Designing a minibinder against a luciferase domain-containing protein from Actinomadura

The binder covers a mostly helical surface on this Actinomadura luciferase domain-containing protein, where nonpolar side chains lie among acidic and basic ones. All structures and outcomes here are model predictions, untested by experiment.

Target sequence: MGLVSTAYSPLAWRAVEQLRTWPALRLWRADCGSGRALAIAERQIVHLPDAHAAEVFLTWPVIERMGPPLWRAENVRVRPDADWIEIALFGETDLELLISLTSVAIKAHLRVARGARPNALCPRVTWSRATSLEAGLATHA

Starting binder, 87 residues: MTDEEVLKLMEESLEYAKKNNASADELKKILLKVQKAMGKPEEQVKNFKKGIEKLSAEELLKVLEKLVEAYAVFVAARKYLEEEENQ

In silico complex, binder last:
């Protein structure tokens, strides 16, 4: 019952337990040090900062190609970096969306040439650190 | 039905419900039709029916809106994956 909220369950926990069984993914220590994460090799692809949100590294070419269905969904936000999306996790359909979009992310990242910047800072930690001038300057240098 | 045909059915159902201020009873029927069109197993449809039984028309319309949005993303995701598999 994804869109019918009868009770909250630990959706983020269930997402991690399901996704960690996938051959391409492994449990990962979140780059920002907070929350749960999953990676392809050494590249963080999924980050769950808390029980009600997930972030997926789709990359801009994928986000652009998926188009308005992705951009218009109320529970999905494209992050300012335009490479990550955030998914609100409040019902079963949200979990199903996360699972589907993770499949897309895996496909996209298996095609990315080496030389991409793996282990980039989590968008959320980058934002937190950007509230200080020192952290913001380091990000843009 | 193809993914695109199911999505179109769902979008048309949402448009109808909005334009006609569909009652809670009408919305429940629409939602069950949508669940079946998506190919949900009968047990899941039964659980869904139970879960929406006490919802208001406003809440039911929101459920329908969210289902349409979610299905549109599923269609886009599947299309991406299929295209990447074929080239």
């Amino acid at each position: 019952m994804g869109l019918v909220s009868t009770a909250y369950s630990p959706l983020a926990w269930r997402a991690v337990e399901q996704l960690r069984t996938w051959p391409a993914l492994r449990l990962w220590r979140a780059d920002c040090g907070s929350g749960r994460a999953l990676a392809i090799a050494e590249r963080q692809i999924v980050h769950l900062p808390d029980a009600h949100a997930a972030e997926v590294f789709l990359t801009w070419p994928v986000i652009e190609r998926m188009g308005p269905p992705l951009w218009r969904a109320e529970n999905v936000r494209v992050r300012p970096d335009a490479d990550w999306i955030e998914i609100a996790l409040f019902g079963e359909t949200d979990l199903e969306l996360l699972i589907s979009l993770t499949s897309v992310a895996i496909k996209a990242h298996l095609r990315v040439a080496r030389g991409a910047r793996p282990n980039a800072l989590c968008p959320r930690v980058t934002w937190s650190r950007a509230t200080s001038l020192e952290a913001g300057l380091a990000t843009h240098a | 039905m193809t993914d695109e045909e199911v999505l179109k059915l769902m979008e048309e159902s949402l448009e109808y419900a909005k334009k006609n201020n569909a009652s809670a009873d009408e919305l429940k029927k629409i939602l069950l039709k949508v669940q079946k069109a998506m190919g949900k197993p009968e047990e899941q449809v039964k659980n869904f029916k139970k879960g929406i039984e006490k919802l208001s028309a406003e809440e039911l319309l929101k459920v329908l809106e969210k289902l349409v949005e979610a299905y549109a993303v599923f269609v886009a995701a599947r299309k991406y994956l299929e295209e990447e598999e074929n080239q």

Every substitution is in the binder. Each mutant is built on and compared with the reference, meaning the best design so far.

1. With asparagine in place of Lys40 and lysine in place of Val73, predicted affinity falls sharply. Loop residue Lys40 forms a salt bridge with target Glu96, while Val73 in helix 4 rests on target Leu70, Leu97 and Leu101. The mutant has no reliable pose. Burying a charge among leucines is probably costly, but the lost bridge may contribute too.

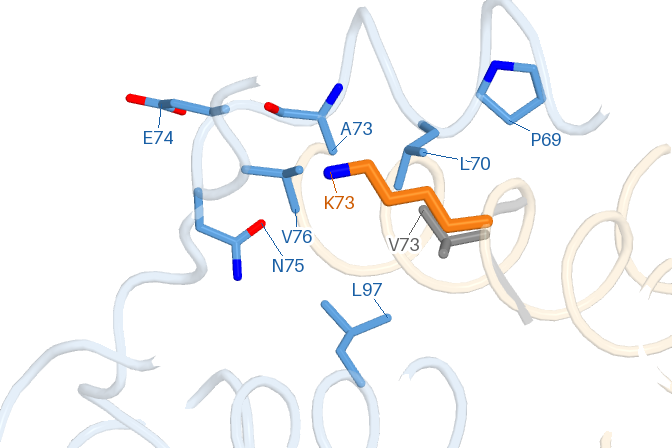
Lysine in place of Val73, laid onto the earlier pose near target Leu70 and Leu97, with the old side chain gray, the new one orange and target residues blue. The close-ups each come from a single predicted structure, whose polar contacts are dashed; the text counts only contacts that most of the models share.

2. Asparagine in place of Ala70 brings a predicted improvement and is carried forward. This helix 4 alanine only grazes target Thr93 and Leu97, whereas the amide hydrogen-bonds to target Thr93 and Asp94, which plausibly explains the gain. Binder Lys66 also pairs with target Asp94, although binder Lys62 loses its bridge to target Glu74.

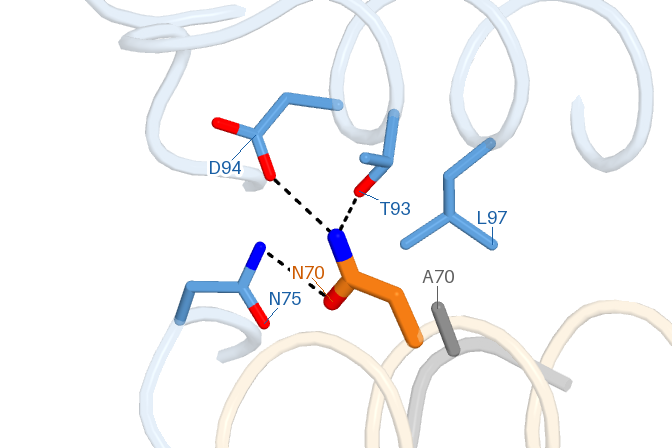
Asparagine in place of Ala70, with target Asn75, Thr93, Asp94 and Leu97.

3. The mutant with arginine in place of Gln44 preserves predicted binding, and the reference stays. The helix 3 glutamine has no lasting target contact. Arginine reaches target Glu96, but this salt bridge brings no clear benefit.

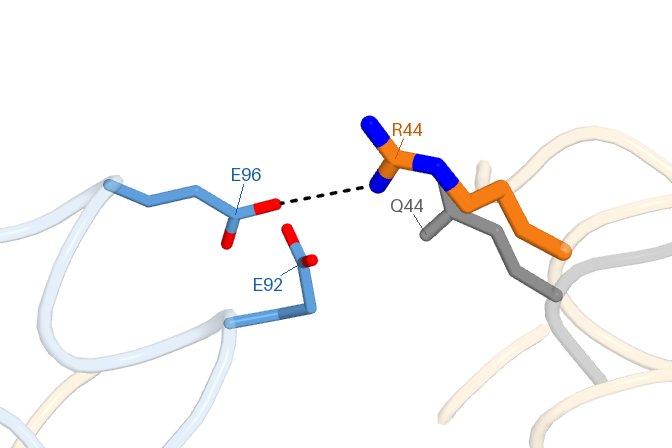
Arginine in place of Gln44, with target Glu92 and Glu96.

4. Given tyrosine in place of Asn70 and phenylalanine in place of Leu81, the binder is expected to grip far more loosely. Asparagine's hydrogen bonds and leucine's helix 4 packing against target Ser103, Val104 and Lys107 give way to an uncertain pose. Either ring may be too bulky.

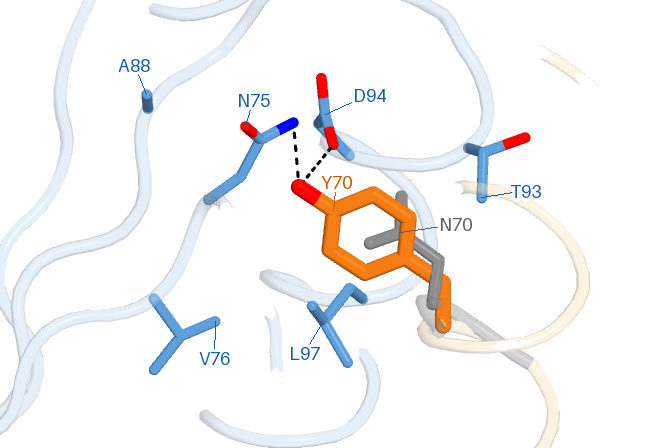
Tyrosine in place of Asn70, with target Asn75, Thr93, Asp94 and Leu97.

5. Valine in place of Ala72 lowers predicted affinity. In helix 4, it turns a glancing contact with target Pro69 into real packing, but binder Tyr80 loses contact with target Lys107. Valine's particular shape may seat the helix less well.

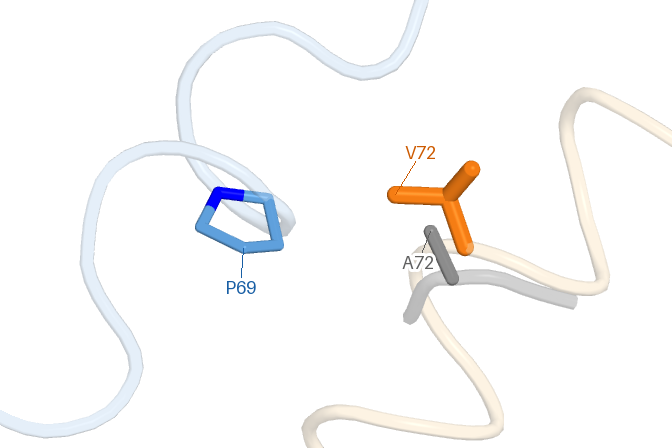
Valine in place of Ala72, with target Pro69.

6. Phenylalanine in place of Gln35, together with arginine in place of Gln44, improves on the reference in the model, and both are kept. Arginine now lies against target Glu92 as well as bridging to target Glu96. Neither residue at position 35, in helix 2, touches the target steadily. Since arginine alone is neutral, phenylalanine or the combination seems responsible, perhaps through the binder's own packing.

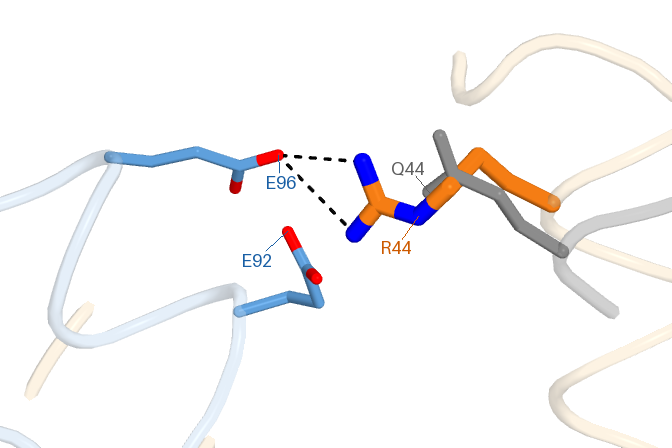
Arginine in place of Gln44, with target Glu92 and Glu96.

7. The mutant with glutamine in place of Arg44 and methionine in place of Asn70 has greatly diminished predicted binding. Glutamine merely brushes target Glu96, losing the salt bridge. Methionine lies against target Thr93, Asp94 and Leu97 but gives up asparagine's hydrogen bonds to target Asn75, Thr93 and Asp94. Either loss of polar pairing could matter.

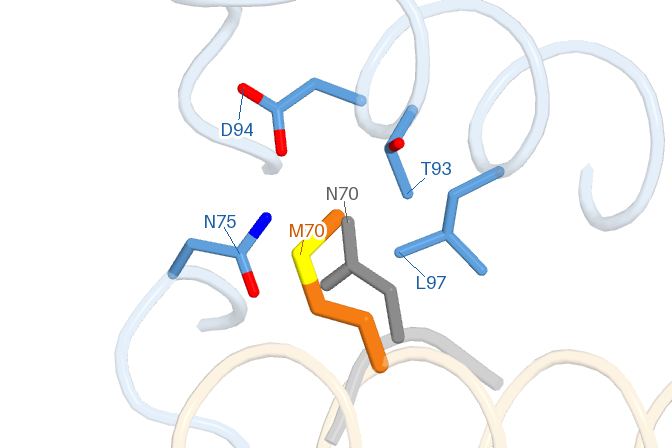
Methionine in place of Asn70, with target Asn75, Thr93, Asp94 and Leu97.

8. Once phenylalanine is in place of Leu67, the modelled grip loosens. The ring presses on target Thr93, which this helix 4 leucine hardly reaches. The added contact does not explain the decline.

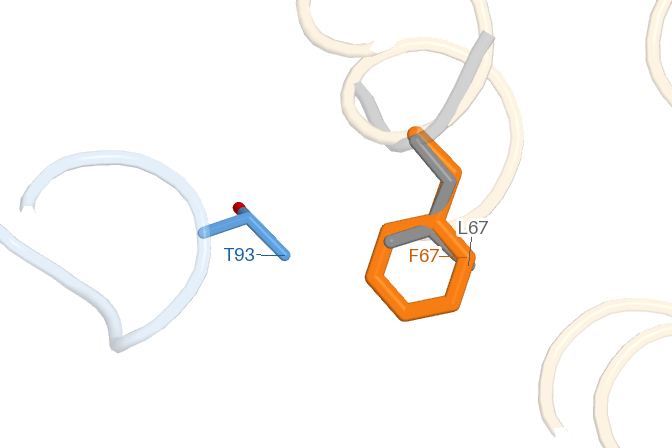
Phenylalanine in place of Leu67, with target Thr93.

9. With isoleucine in place of Leu61, predicted affinity holds level, and the reference is unchanged. Neither side chain makes steady target contact from this helix 4 position, consistent with a tolerated swap.

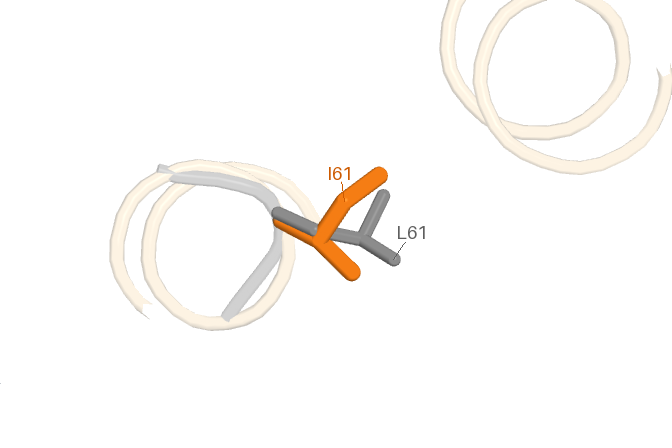
Isoleucine in place of Leu61, with the old binder laid onto the new pose and no target residue close enough to draw.

10. Isoleucine in place of Leu67 plus lysine in place of Glu84 gives a steep predicted decline. Position 67 loses its faint touch on target Thr93. Glu84, in helix 4, bridges to target Arg65 and Arg111, so lysine puts a positive charge beside two others. Repulsion is the likelier cause, though it is not isolated.

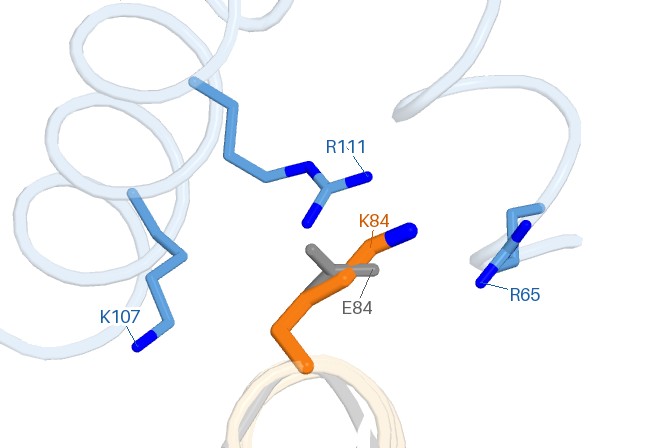
Lysine in place of Glu84, with target Arg65, Lys107 and Arg111.

11. The mutant with methionine in place of Lys66 and alanine in place of Val73 is predicted to bind much more weakly. Methionine, in helix 4, trades the salt bridge to target Asp94 for packing on target Phe90. Alanine keeps only Leu97 of the target's three leucines, probably underfilling that patch. Binder Asn70 also loses its hydrogen bonds to target Asn75 and Thr93.

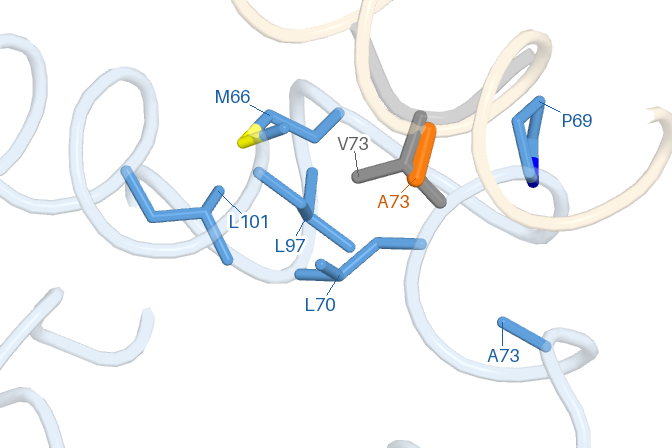
Alanine in place of Val73, with target Leu70, Leu97 and Leu101.

12. With methionine in place of Lys40, the binder is expected to hold on less tightly. The salt bridge to target Glu96 dwindles to a passing contact, suggesting that this loop position benefits from lysine's charged, hydrogen-bonding tip.

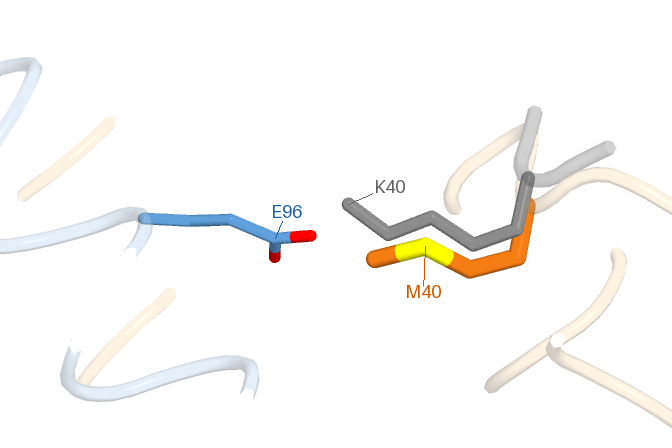
Methionine in place of Lys40, with target Glu96.

13. Glutamate in place of Asn47 leaves predicted affinity about the same and is not kept. Neither residue engages the target consistently from helix 3. Binder Leu67 settles onto target Thr93 without evident benefit.

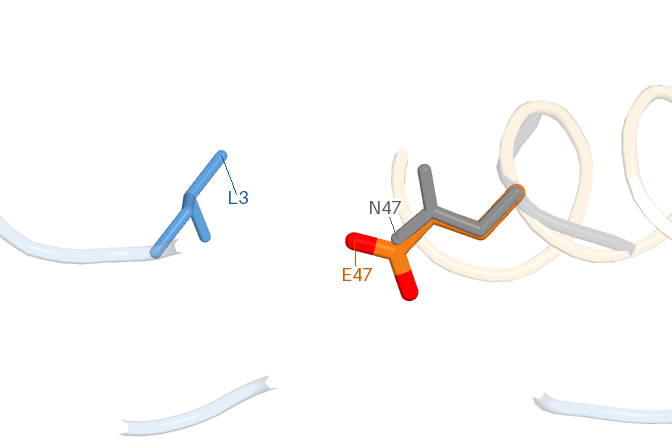
Glutamate in place of Asn47, with the old binder laid onto the new pose and target Leu3 drawn.

14. Phenylalanine in place of Leu81, this time alone, brings a predicted decline. Leucine sits on target Ser103 and Val104, while the ring sits on target Ser103 and Lys107. Losing the nonpolar valine contact may be the cost.

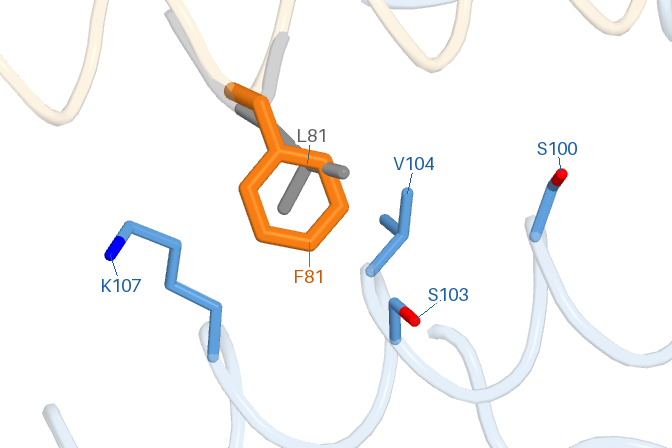
Phenylalanine in place of Leu81, with target Ser103, Val104 and Lys107.

15. The mutant with glycine in place of Ala76 and leucine in place of Glu84 has far weaker modelled binding. Glycine gives up packing on target Pro69, scarcely reaches target Met66 and may loosen helix 4. Leucine lies against target Lys107 and Arg111 but cannot replace glutamate's salt bridges. Both substitutions could contribute.

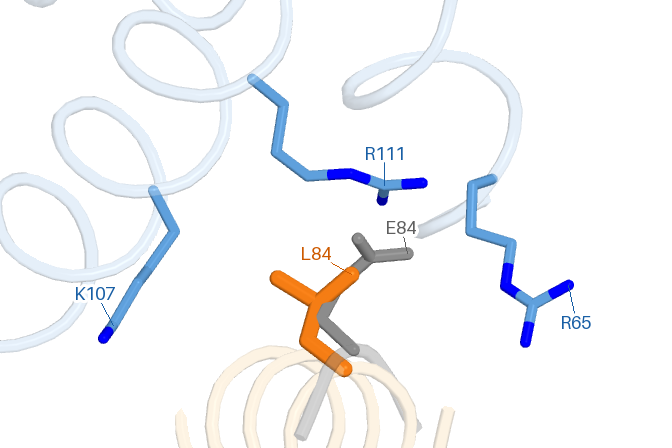
Leucine in place of Glu84, with target Arg65, Lys107 and Arg111.

16. Once valine is in place of Ala72 and lysine in place of Glu84, the predicted grip is much looser. Valine again meets target Pro69, lysine faces target Arg65 and Arg111 with like charge, and the pose shifts. Valine alone costs less on an earlier reference, which suggests that the charge reversal adds harm.

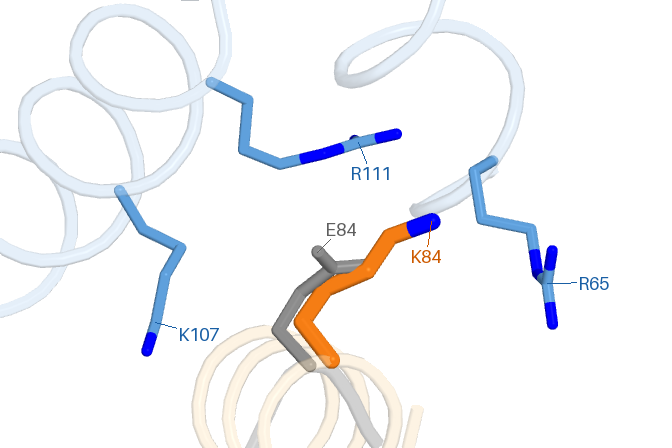
Lysine in place of Glu84, with target Arg65, Lys107 and Arg111.

17. With leucine in place of Ala22 and proline in place of Ala72, predicted affinity improves, and this becomes the reference. Loop position 22 has no steady target contact before or after. Proline nestles against target Pro69, which alanine only skims. Binder Phe35 now reaches target Glu96, binder Arg44 hydrogen-bonds to target Gln18, and binder Lys40 exchanges its salt bridge for a hydrogen bond to target Ser100. Valine also packs on Pro69, so the gain may come from reseating the binder, though neither substitution can be credited alone.

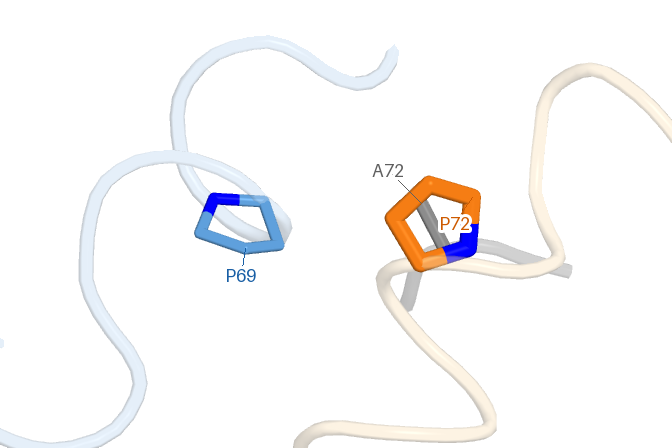
Proline in place of Ala72, with target Pro69.

18. Aspartate in place of Phe48 with serine in place of Ala76 gives a large predicted drop. In helix 3, a ring resting on target Glu92 becomes a negative charge near target Glu96. Serine keeps alanine's current contact with target Met66, hydrogen-bonds to its backbone and touches target Pro69. The new contacts of binder Phe35, Lys40 and Arg44 vanish. Repulsion and lost packing at position 48 are plausible causes, but serine is not tested separately.

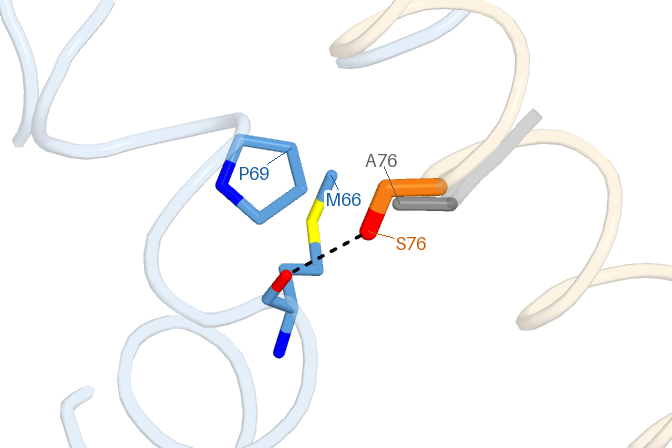
Serine in place of Ala76, with target Met66 and Pro69.

The best design overall is mutant 17, which carries Leu22, Phe35, Arg44, Asn70 and Pro72. It has a confidently modelled interface and is predicted to bind far better than the starting binder.

Final sequence: MTDEEVLKLMEESLEYAKKNNLSADELKKILLKVFKAMGKPEERVKNFKKGIEKLSAEELLKVLEKLVENYPVFVAARKYLEEEENQ

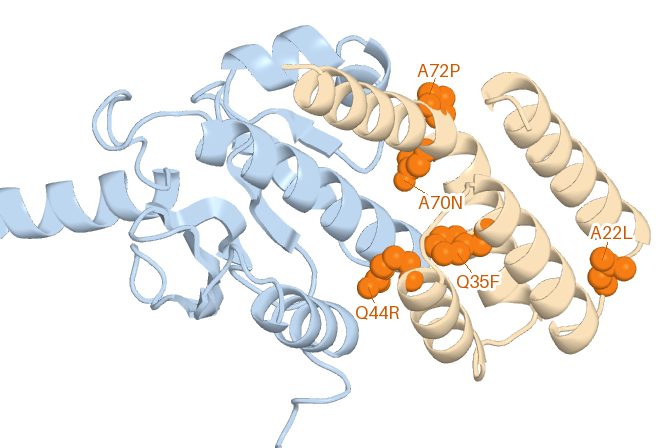
The whole final complex, with the target pale blue, the binder pale orange and side chains that differ from the start as orange spheres.

The predictions favor a binder whose helix 4 carries most of the interface. Nonpolar side chains suit its central stretch: Val73 and Phe74 around target Leu97, Ala76 on target Met66, and Tyr80 and Leu81 on target Val104. Polar partners flank them, with binder Lys66 at target Asp94, binder Asn70 near target Asn75 and Thr93, and binder Glu83 and Glu84 at target Arg65, the latter also reaching Arg111.

Around target Glu92, Glu96 and Ser100, the predictions favor the binder's basic Lys40 and Arg44 and its aromatic Phe35 and Phe48. Pro72 is supported only together with Leu22, and binder residues 74, 80 and 83 only by their contacts.

In the binder, the model disfavors methionine at 40, valine at 72 and phenylalanine at 67 or 81. Paired substitutions also argue, less directly, against an acid at 48, bulk at 70, a charged or smaller residue at 73, and losing the negative charge at 84.